Mutations in a minibinder directed at a CopG domain protein

The starting design was a three-helix minibinder of 71 residues, modelled with its first two helices against the target, a ribbon-helix-helix CopG domain-containing protein from Alphaproteobacteria. All structures and changes in binding described here were computed, not measured.

Target sequence: MAIKVPKGAGSKLGRTETVSIRLDPRLNYLCELAARSQRRTKSSFIESMLAEQIQTLVINKWREPGYGDPSTFGDAAETLWHVRESQRLVSLALIAPELMTFEEQHVWALIEENGYFWLGRWEKERWKFSTDLGSIVRDRVDECWDDLLAVAVGEKSADVLPKVTEKSGKPEHKRDIDDEIPF

Starting binder sequence: SMTIKERLQLLAEELLQELKDLIEETEEKDEEFFSDAEDIVVKIKSVGELKGDFENYDEGAKLVEKVKAAQ

Computed backbone of the complex, before any changes:
Amino acid sequence: MAIKVPKGAGSKLGRTETVSIRLDPRLNYLCELAARSQRRTKSSFIESMLAEQIQTLVINKWREPGYGDPSTFGDAAETLWHVRESQRLVSLALIAPELMTFEEQHVWALIEENGYFWLGRWEKERWKFSTDLGSIVRDRVDECWDDLLAVAVGEKSADVLPKVTEKSGKPEHKRDIDDEIPF
Amino acid sequence: SMTIKERLQLLAEELLQELKDLIEETEEKDEEFFSDAEDIVVKIKSVGELKGDFENYDEGAKLVEKVKAAQ
Repeated sequence: MAIKVPKGAGSKLGRTETVSIRLDPRLNYLCELAARSQRRTKSSFIESMLAEQIQTLVINKWREPGYGDPSTFGDAAETLWHVRESQRLVSLALIAPELMTFEEQHVWALIEENGYFWLGRWEKERWKFSTDLGSIVRDRVDECWDDLLAVAVGEKSADVLPKVTEKSGKPEHKRDIDDEIPF
Repeated sequence: SMTIKERLQLLAEELLQELKDLIEETEEKDEEFFSDAEDIVVKIKSVGELKGDFENYDEGAKLVEKVKAAQ
């Protein structure tokens, strides 16, 4: 089953996406009857059932010690959802990395190992950075997204990704813009 | 039990308090101070991106601007 991010007129206001699913004929018939009993279309009934289930399904992992409390997928929705695929990956990796696909893990590894994507500081001539939750520079991930994807699948060398310069931890072009509001 | 969002709120509040402590305990606000303060504000923003809520970031950013204006 393929799920797409909406691309139409750019509206976020309730635009739905169509998905195709295969149901056991018996279940499909029962869904139809159940929808009728509630005076709604089958599609409306199914969406309601999914929404209810998402509110109760436990996502169950948070990476930090002391974050063992169960949250549901519904609770995590605001944290995990973004319009941009790059931002969805970053949020997923920080909140529930166990849910990443192998391809997503590969992209994330490229981000983790490159200090350009993280807050850091110069110690003499070496950029020192940490990969804690708050240190990610999300705008830089957005800027490099197409290259990150291409590198992850082997279409490009990791050398196409930006390097931290010796002068600062920011790309030189972006430095003047970011000096007052660092990301 | 705390949700993910509640835990992120705690973290944002801790970072904001760290910023306030840095401002209070630093007598001379030199370039190193502002670099450290701005790093904290960026961390608060990053947490805000996960929370979907930028109130702590807005407060931290205003605190730093107020300190800059006082120099």

In binder helix 1, I4 lay against target S71 and I95 and made a backbone hydrogen bond to S71, K5 formed a salt bridge with target E78, and L8 met target L133. Along helix 2, D36 paired with target R121, V42 and K43 rested on target L119, K43 and S46 on target G134, and E49 on target R138. Binder L50 sat among target T79, S91, L94 and L133, with a backbone hydrogen bond to T79.

Variant D39L/L50Q had lower predicted affinity than the starting design. Binder D39 had only grazed target L119 and G120, whereas L50 occupied a largely nonpolar site that may suit a glutamine amide poorly. The variant could not be placed reliably, and either mutation could have been responsible.

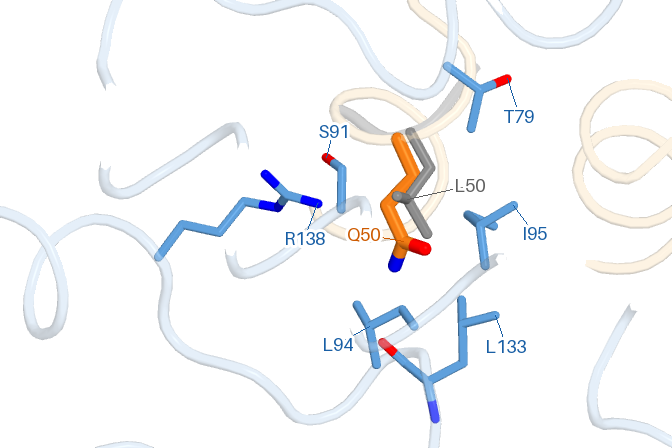
L50Q laid onto the earlier pose, with the old side chain in gray, the new in orange and target residues, including T79, L94 and L133, in blue. The close-ups each come from a single predicted structure, whose polar contacts are dashed; the text counts only contacts that most of the models share.

For M2N/K43V, the likely result was worse binding. Binder M2, in the opening loop, had been at the fringe of target D69, while K43 lay against target L119 and G134. Valine is shorter than lysine and less favorable in a helix, which may have mattered, but no dependable pose emerged to show its contacts.

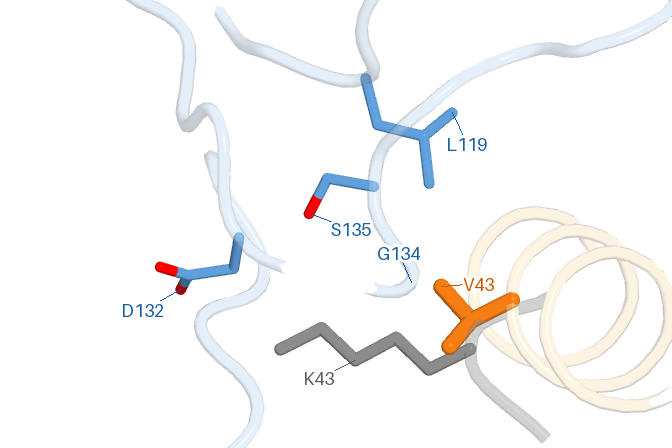
K43V with target L119, D132, G134 and S135.

With K43V/K45Q, predicted binding weakened relative to the starting design. Binder K45 had no stable contact to lose, and the variant's placement was again uncertain. The recurrence of K43V cast suspicion on the valine, although it was never tested alone.

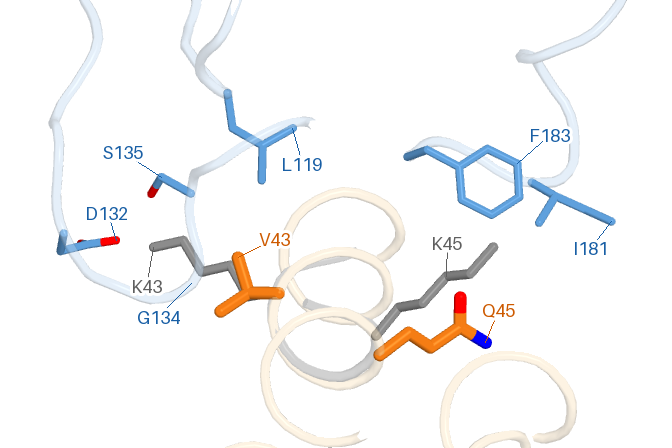
K43V/K45Q laid onto the earlier pose, with target L119, G134, I181 and F183.

R7K/L50R probably left the binder holding the target less tightly. The helix 1 mutation preserved the charge of a residue that only skimmed target Y67 and G68. L50R put a charge where leucine had met target L94 and L133, making it the likelier cause, though there was no reliable pose to confirm this.

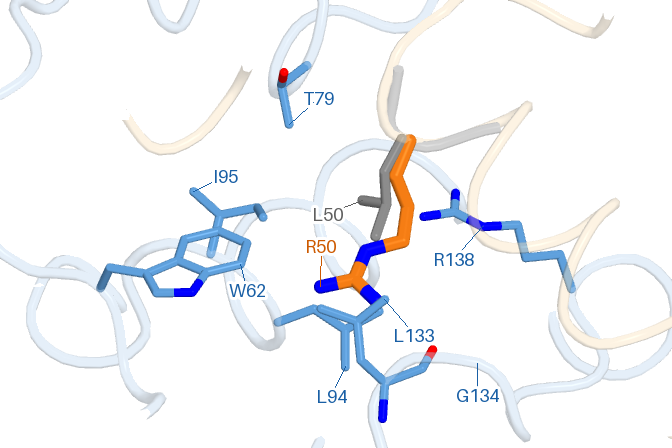
L50R superimposed on the earlier pose, with target T79, L94, L133 and R138.

I4P/V47D appeared detrimental to predicted binding. Proline lacks an amide hydrogen and might have disturbed helix 1 where I4 bonded to target S71. Aspartate brought a charge to helix 2 where V47 had lightly touched the nonpolar target L133. The modelled complex was too uncertain to separate these explanations.

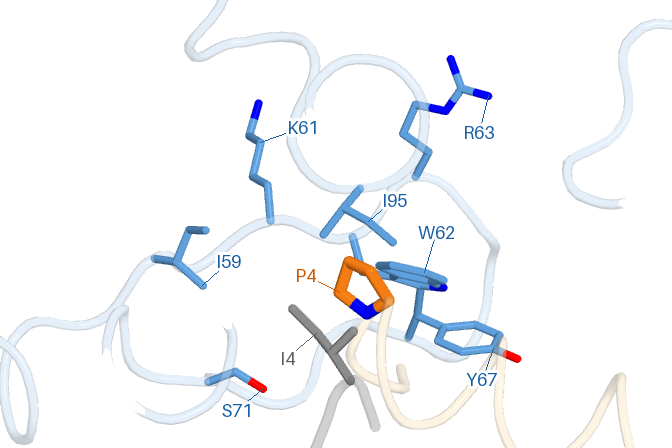
I4P superimposed on the earlier pose, with target W62, S71 and I95.

Variant S46M had lower computed affinity than the starting design. The small serine in helix 2 had sat against target G134, and methionine yielded no trustworthy pose. A long nonpolar side chain may fit poorly against the backbone of this target loop.

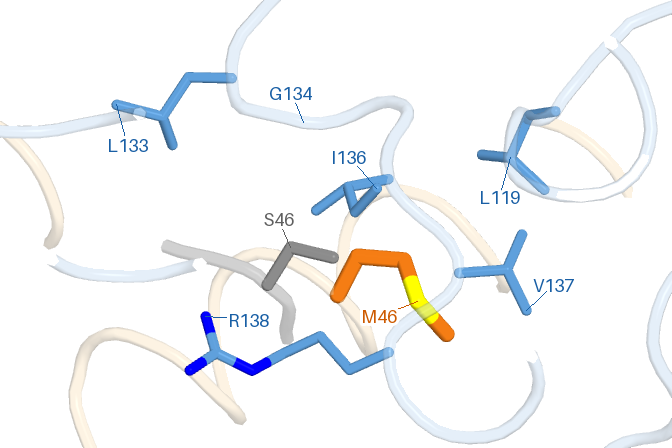
S46M with target L133, G134, I136 and V137.

For L11W/V42Y, the prediction was better binding, and it became the best design so far. In helix 1, L11 had scarcely reached target L133, whereas tryptophan lay on L133 and G134. In helix 2, Y42 kept valine's contact with target L119 and extended to V137, P171 and H173. The pose shifted: binder E38 gained a backbone hydrogen bond to target H173, V41 met the same histidine, and D39 paired with target K170, while L8 left target L133. The larger aromatic side chains plausibly bridged gaps, but this variant did not separate their contributions.

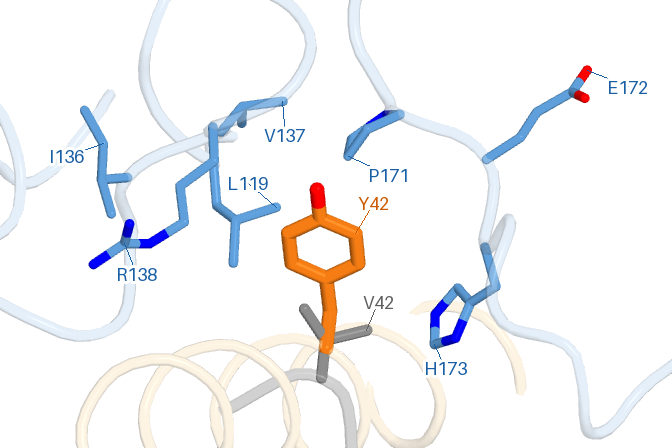
V42Y with target L119, V137, P171 and H173.

With E49S/Y57D, predicted binding was about unchanged from the best design so far, and the pair was not kept. Binder E49 had rested on target R138, and Y57, in helix 3, on target R175 and I177. Neither replacement held a stable contact. Those interactions may have been dispensable, or offset by gains such as a salt bridge from binder E32 to target R121.

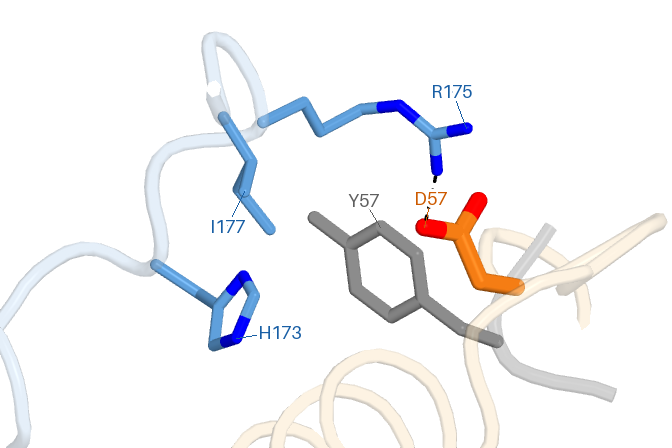
Y57D with target H173, R175 and I177.

S46N was predicted to make the binder hold the target far more tightly, and was carried forward. In the current pose, serine made a hydrogen bond to the backbone of target G134. Asparagine bonded to the backbones of both G134 and I136 and lay against I136. Elsewhere, binder I4 gained contact with target D75 and A76, and D36 lost its salt bridge to target R121. A compact amide seems to match the loop's exposed peptide groups, reaching further than serine and offering hydrogen bonds that methionine could not.

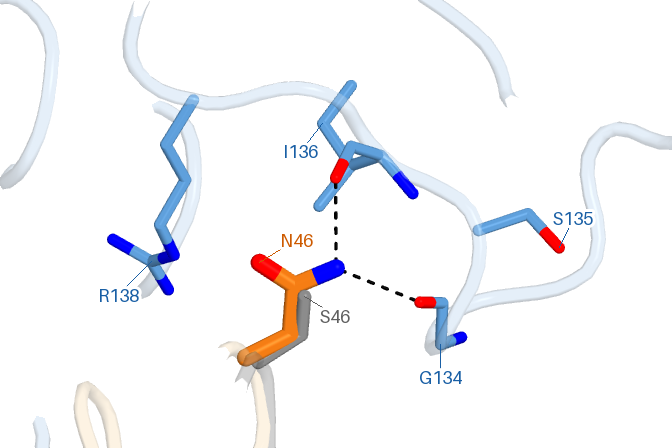
S46N with target G134, S135, I136 and R138.

D58E appeared inconsequential for modelled binding and was not retained. The aspartate in helix 3 had only brushed target R175, and glutamate found no lasting partner, so there was presumably little to lose.

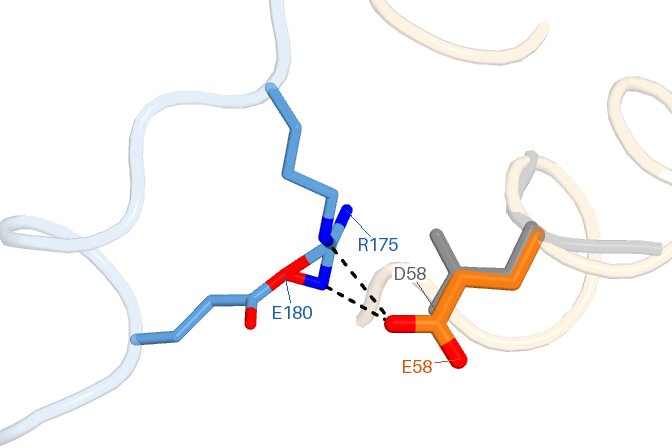
D58E with target R175 and E180.

Variant E49D had a predicted affinity similar to that of the best design so far, which stayed in place. Both acids lay against target R138, suggesting that side-chain length mattered little here. The salt bridge from binder D36 to target R121 returned without evident benefit.

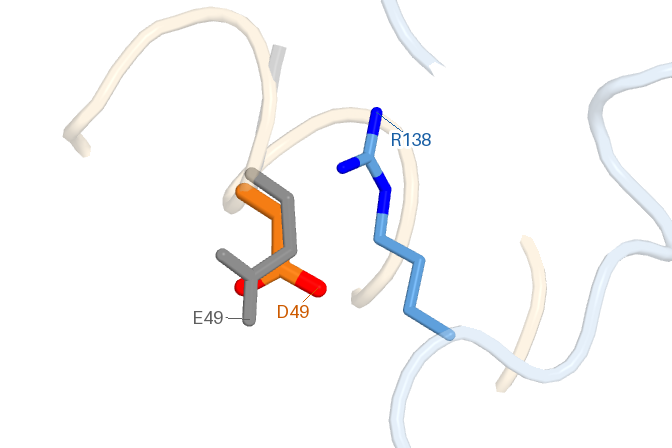
E49D with target R138.

For F54Y, the expected result was essentially no change in binding, and phenylalanine was kept. Either ring in helix 3 rested on target R175, and the added hydroxyl found no hydrogen-bonding partner on the target.

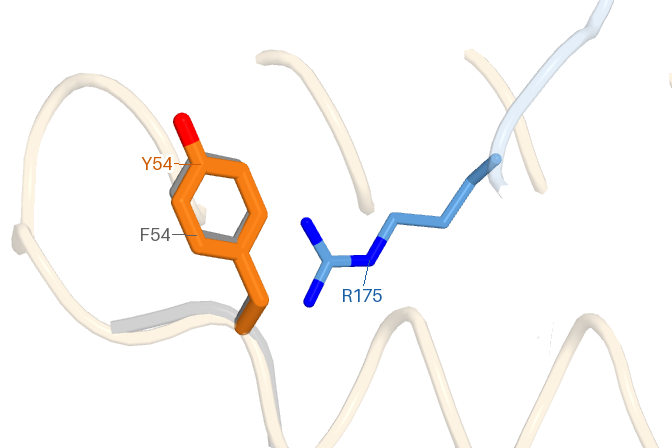
F54Y with target R175.

With W11K/S35D, predicted binding improved, giving a new best design so far. Binder K11 gave up tryptophan's contacts with target L133 and G134. In helix 2, S35 had hydrogen-bonded to target K170, which D35 only approached. These local losses do not explain the improvement. Elsewhere, binder L8 returned to target L133, I4 regained its backbone bond to target S71, and D36 paired with target R121, although other contacts of binder I4 and E38 lapsed. Removing the bulky ring may have let helix 1 settle, but neither mutation was isolated.

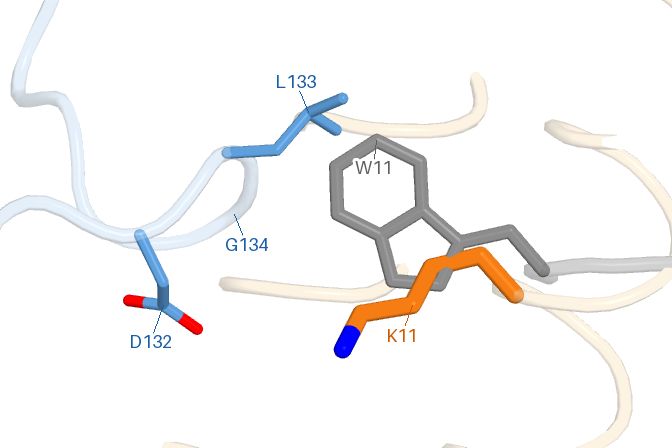
W11K with target D132, L133 and G134.

D39F probably left the binder less tightly bound and was discarded. It exchanged a salt bridge between helix 2 and target K170 for ring contacts with target L119 and G120, while binder L8 lost target W62 and L133. Binder D35 took up the pairing with K170, apparently without making up the difference. An acid seemed better suited here than a large nonpolar group, consistent with the earlier variant containing D39L.

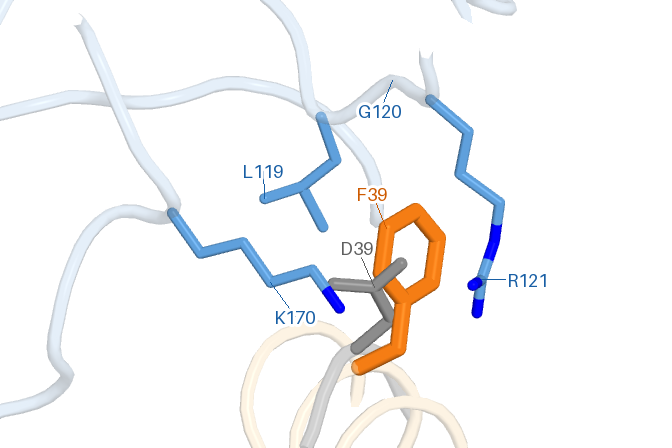
D39F with target L119, G120, R121 and K170.

Y42I/D58E appeared strongly detrimental to predicted binding. Binder I42 still touched target L119 and H173 but lacked tyrosine's reach to V137 and P171. Binder D58 had by now formed a salt bridge with target R175, which glutamate lost, and helix 1 also lost contact with target W62. Since D58E alone had been neutral, albeit in an earlier design, the missing tyrosine was the likelier cause.

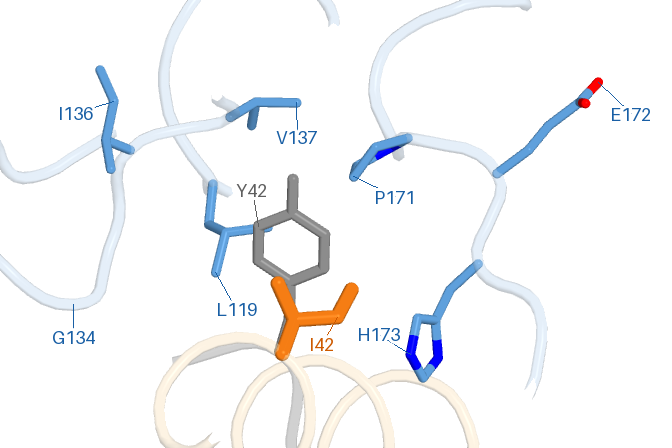
Y42I with target L119, V137, P171 and H173.

Variant K5L/Y57R was similar in computed affinity to the best design so far and was not adopted. Leucine gave up the salt bridge between binder K5 and target E78, merely skirting target D75 and T79. Arginine lost the hydrogen bonds from binder Y57 to target H173, along with its packing against H173 and R175. New contacts from binder L8 to target I95 and from binder E32 to target R121 may have compensated, or the lost interactions may have contributed little.

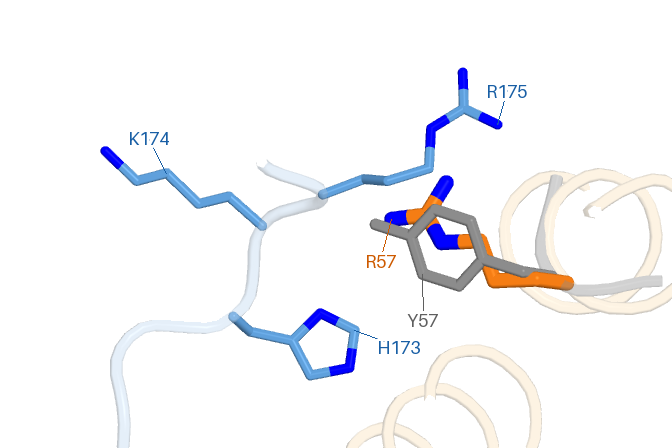
Y57R with target H173, K174 and R175.

For Y42I/E65K, the prediction was much worse binding. In helix 3, E65 had no stable target contact, and lysine only grazed target I181 and P182. Binder I42 retained target L119, P171 and H173 but again missed V137. Large losses in both Y42I variants suggested that the tyrosine ring filled this site in a way that a shorter, branched side chain could not.

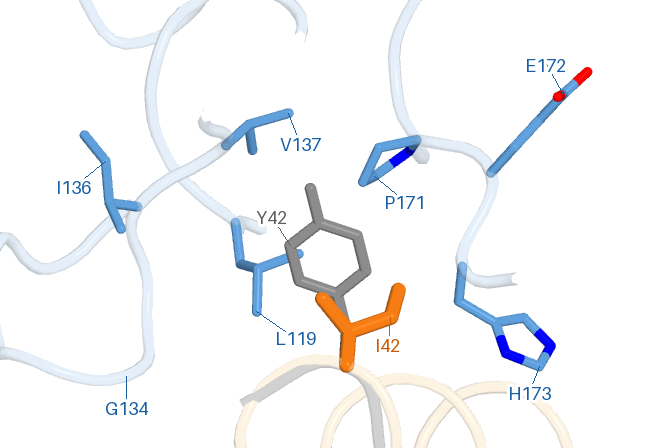
Y42I with target L119, I136, V137, P171 and H173.

With I4V/K43E, predicted binding weakened greatly relative to the best design so far. The contacts offered little explanation: binder V4 still met target W62, S71 and I95, and E43 still met target L119 and G134. Elsewhere, binder Y57 lost a hydrogen bond to target H173, and L50 gained target L94. Charge reversal in the vicinity of target D132 might have been unfavorable, or valine might have filled its site less fully.

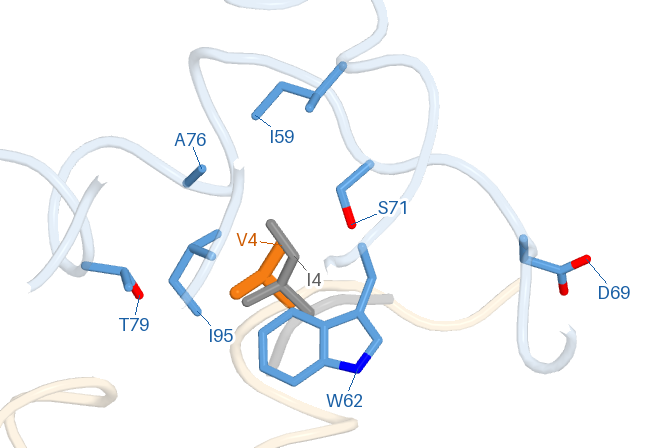
I4V with target W62, S71 and I95.

The best design overall carried L11K/S35D/V42Y/S46N and was predicted to bind far better than the starting design, with a confidently modelled interface.

Final binder sequence: SMTIKERLQLKAEELLQELKDLIEETEEKDEEFFDDAEDIVYKIKNVGELKGDFENYDEGAKLVEKVKAAQ

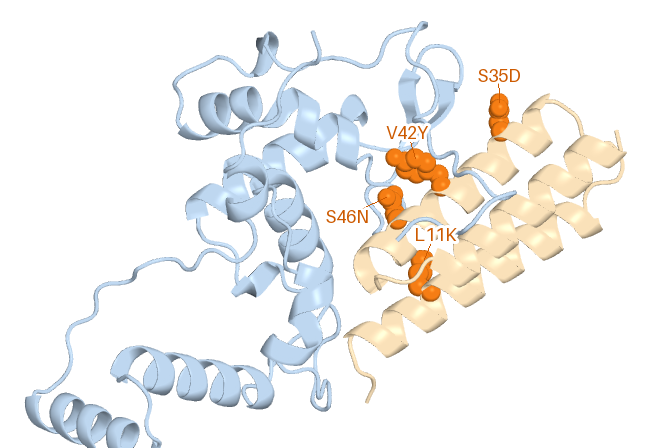
The final complex, with the target in pale blue, the binder in pale orange and the side chains that differ from the start as orange spheres.

The predictions favor a binder whose second helix fits closely against the target's loops. The clearest preferences are for asparagine at binder position 46, bonding to the backbone of target G134 and I136, and tyrosine at 42, spanning target L119, V137, P171 and H173. Aspartate at 39, facing target K170, is also favored. Evidence from paired mutations supports keeping lysine at 43, leucine at 50 near target L133, and isoleucine at 4 against target W62, S71 and I95. Lysine at 11 and aspartate at 35 are favored as a pair, despite little direct contact, whereas positions 5, 49, 54 and 57 tolerated the replacements tried, as did 58 when changed alone. The predictions argue against methionine at 46, isoleucine at 42 and phenylalanine at 39 and, less certainly, against valine or glutamate at 43, polar or charged side chains at 50, and proline or valine at 4.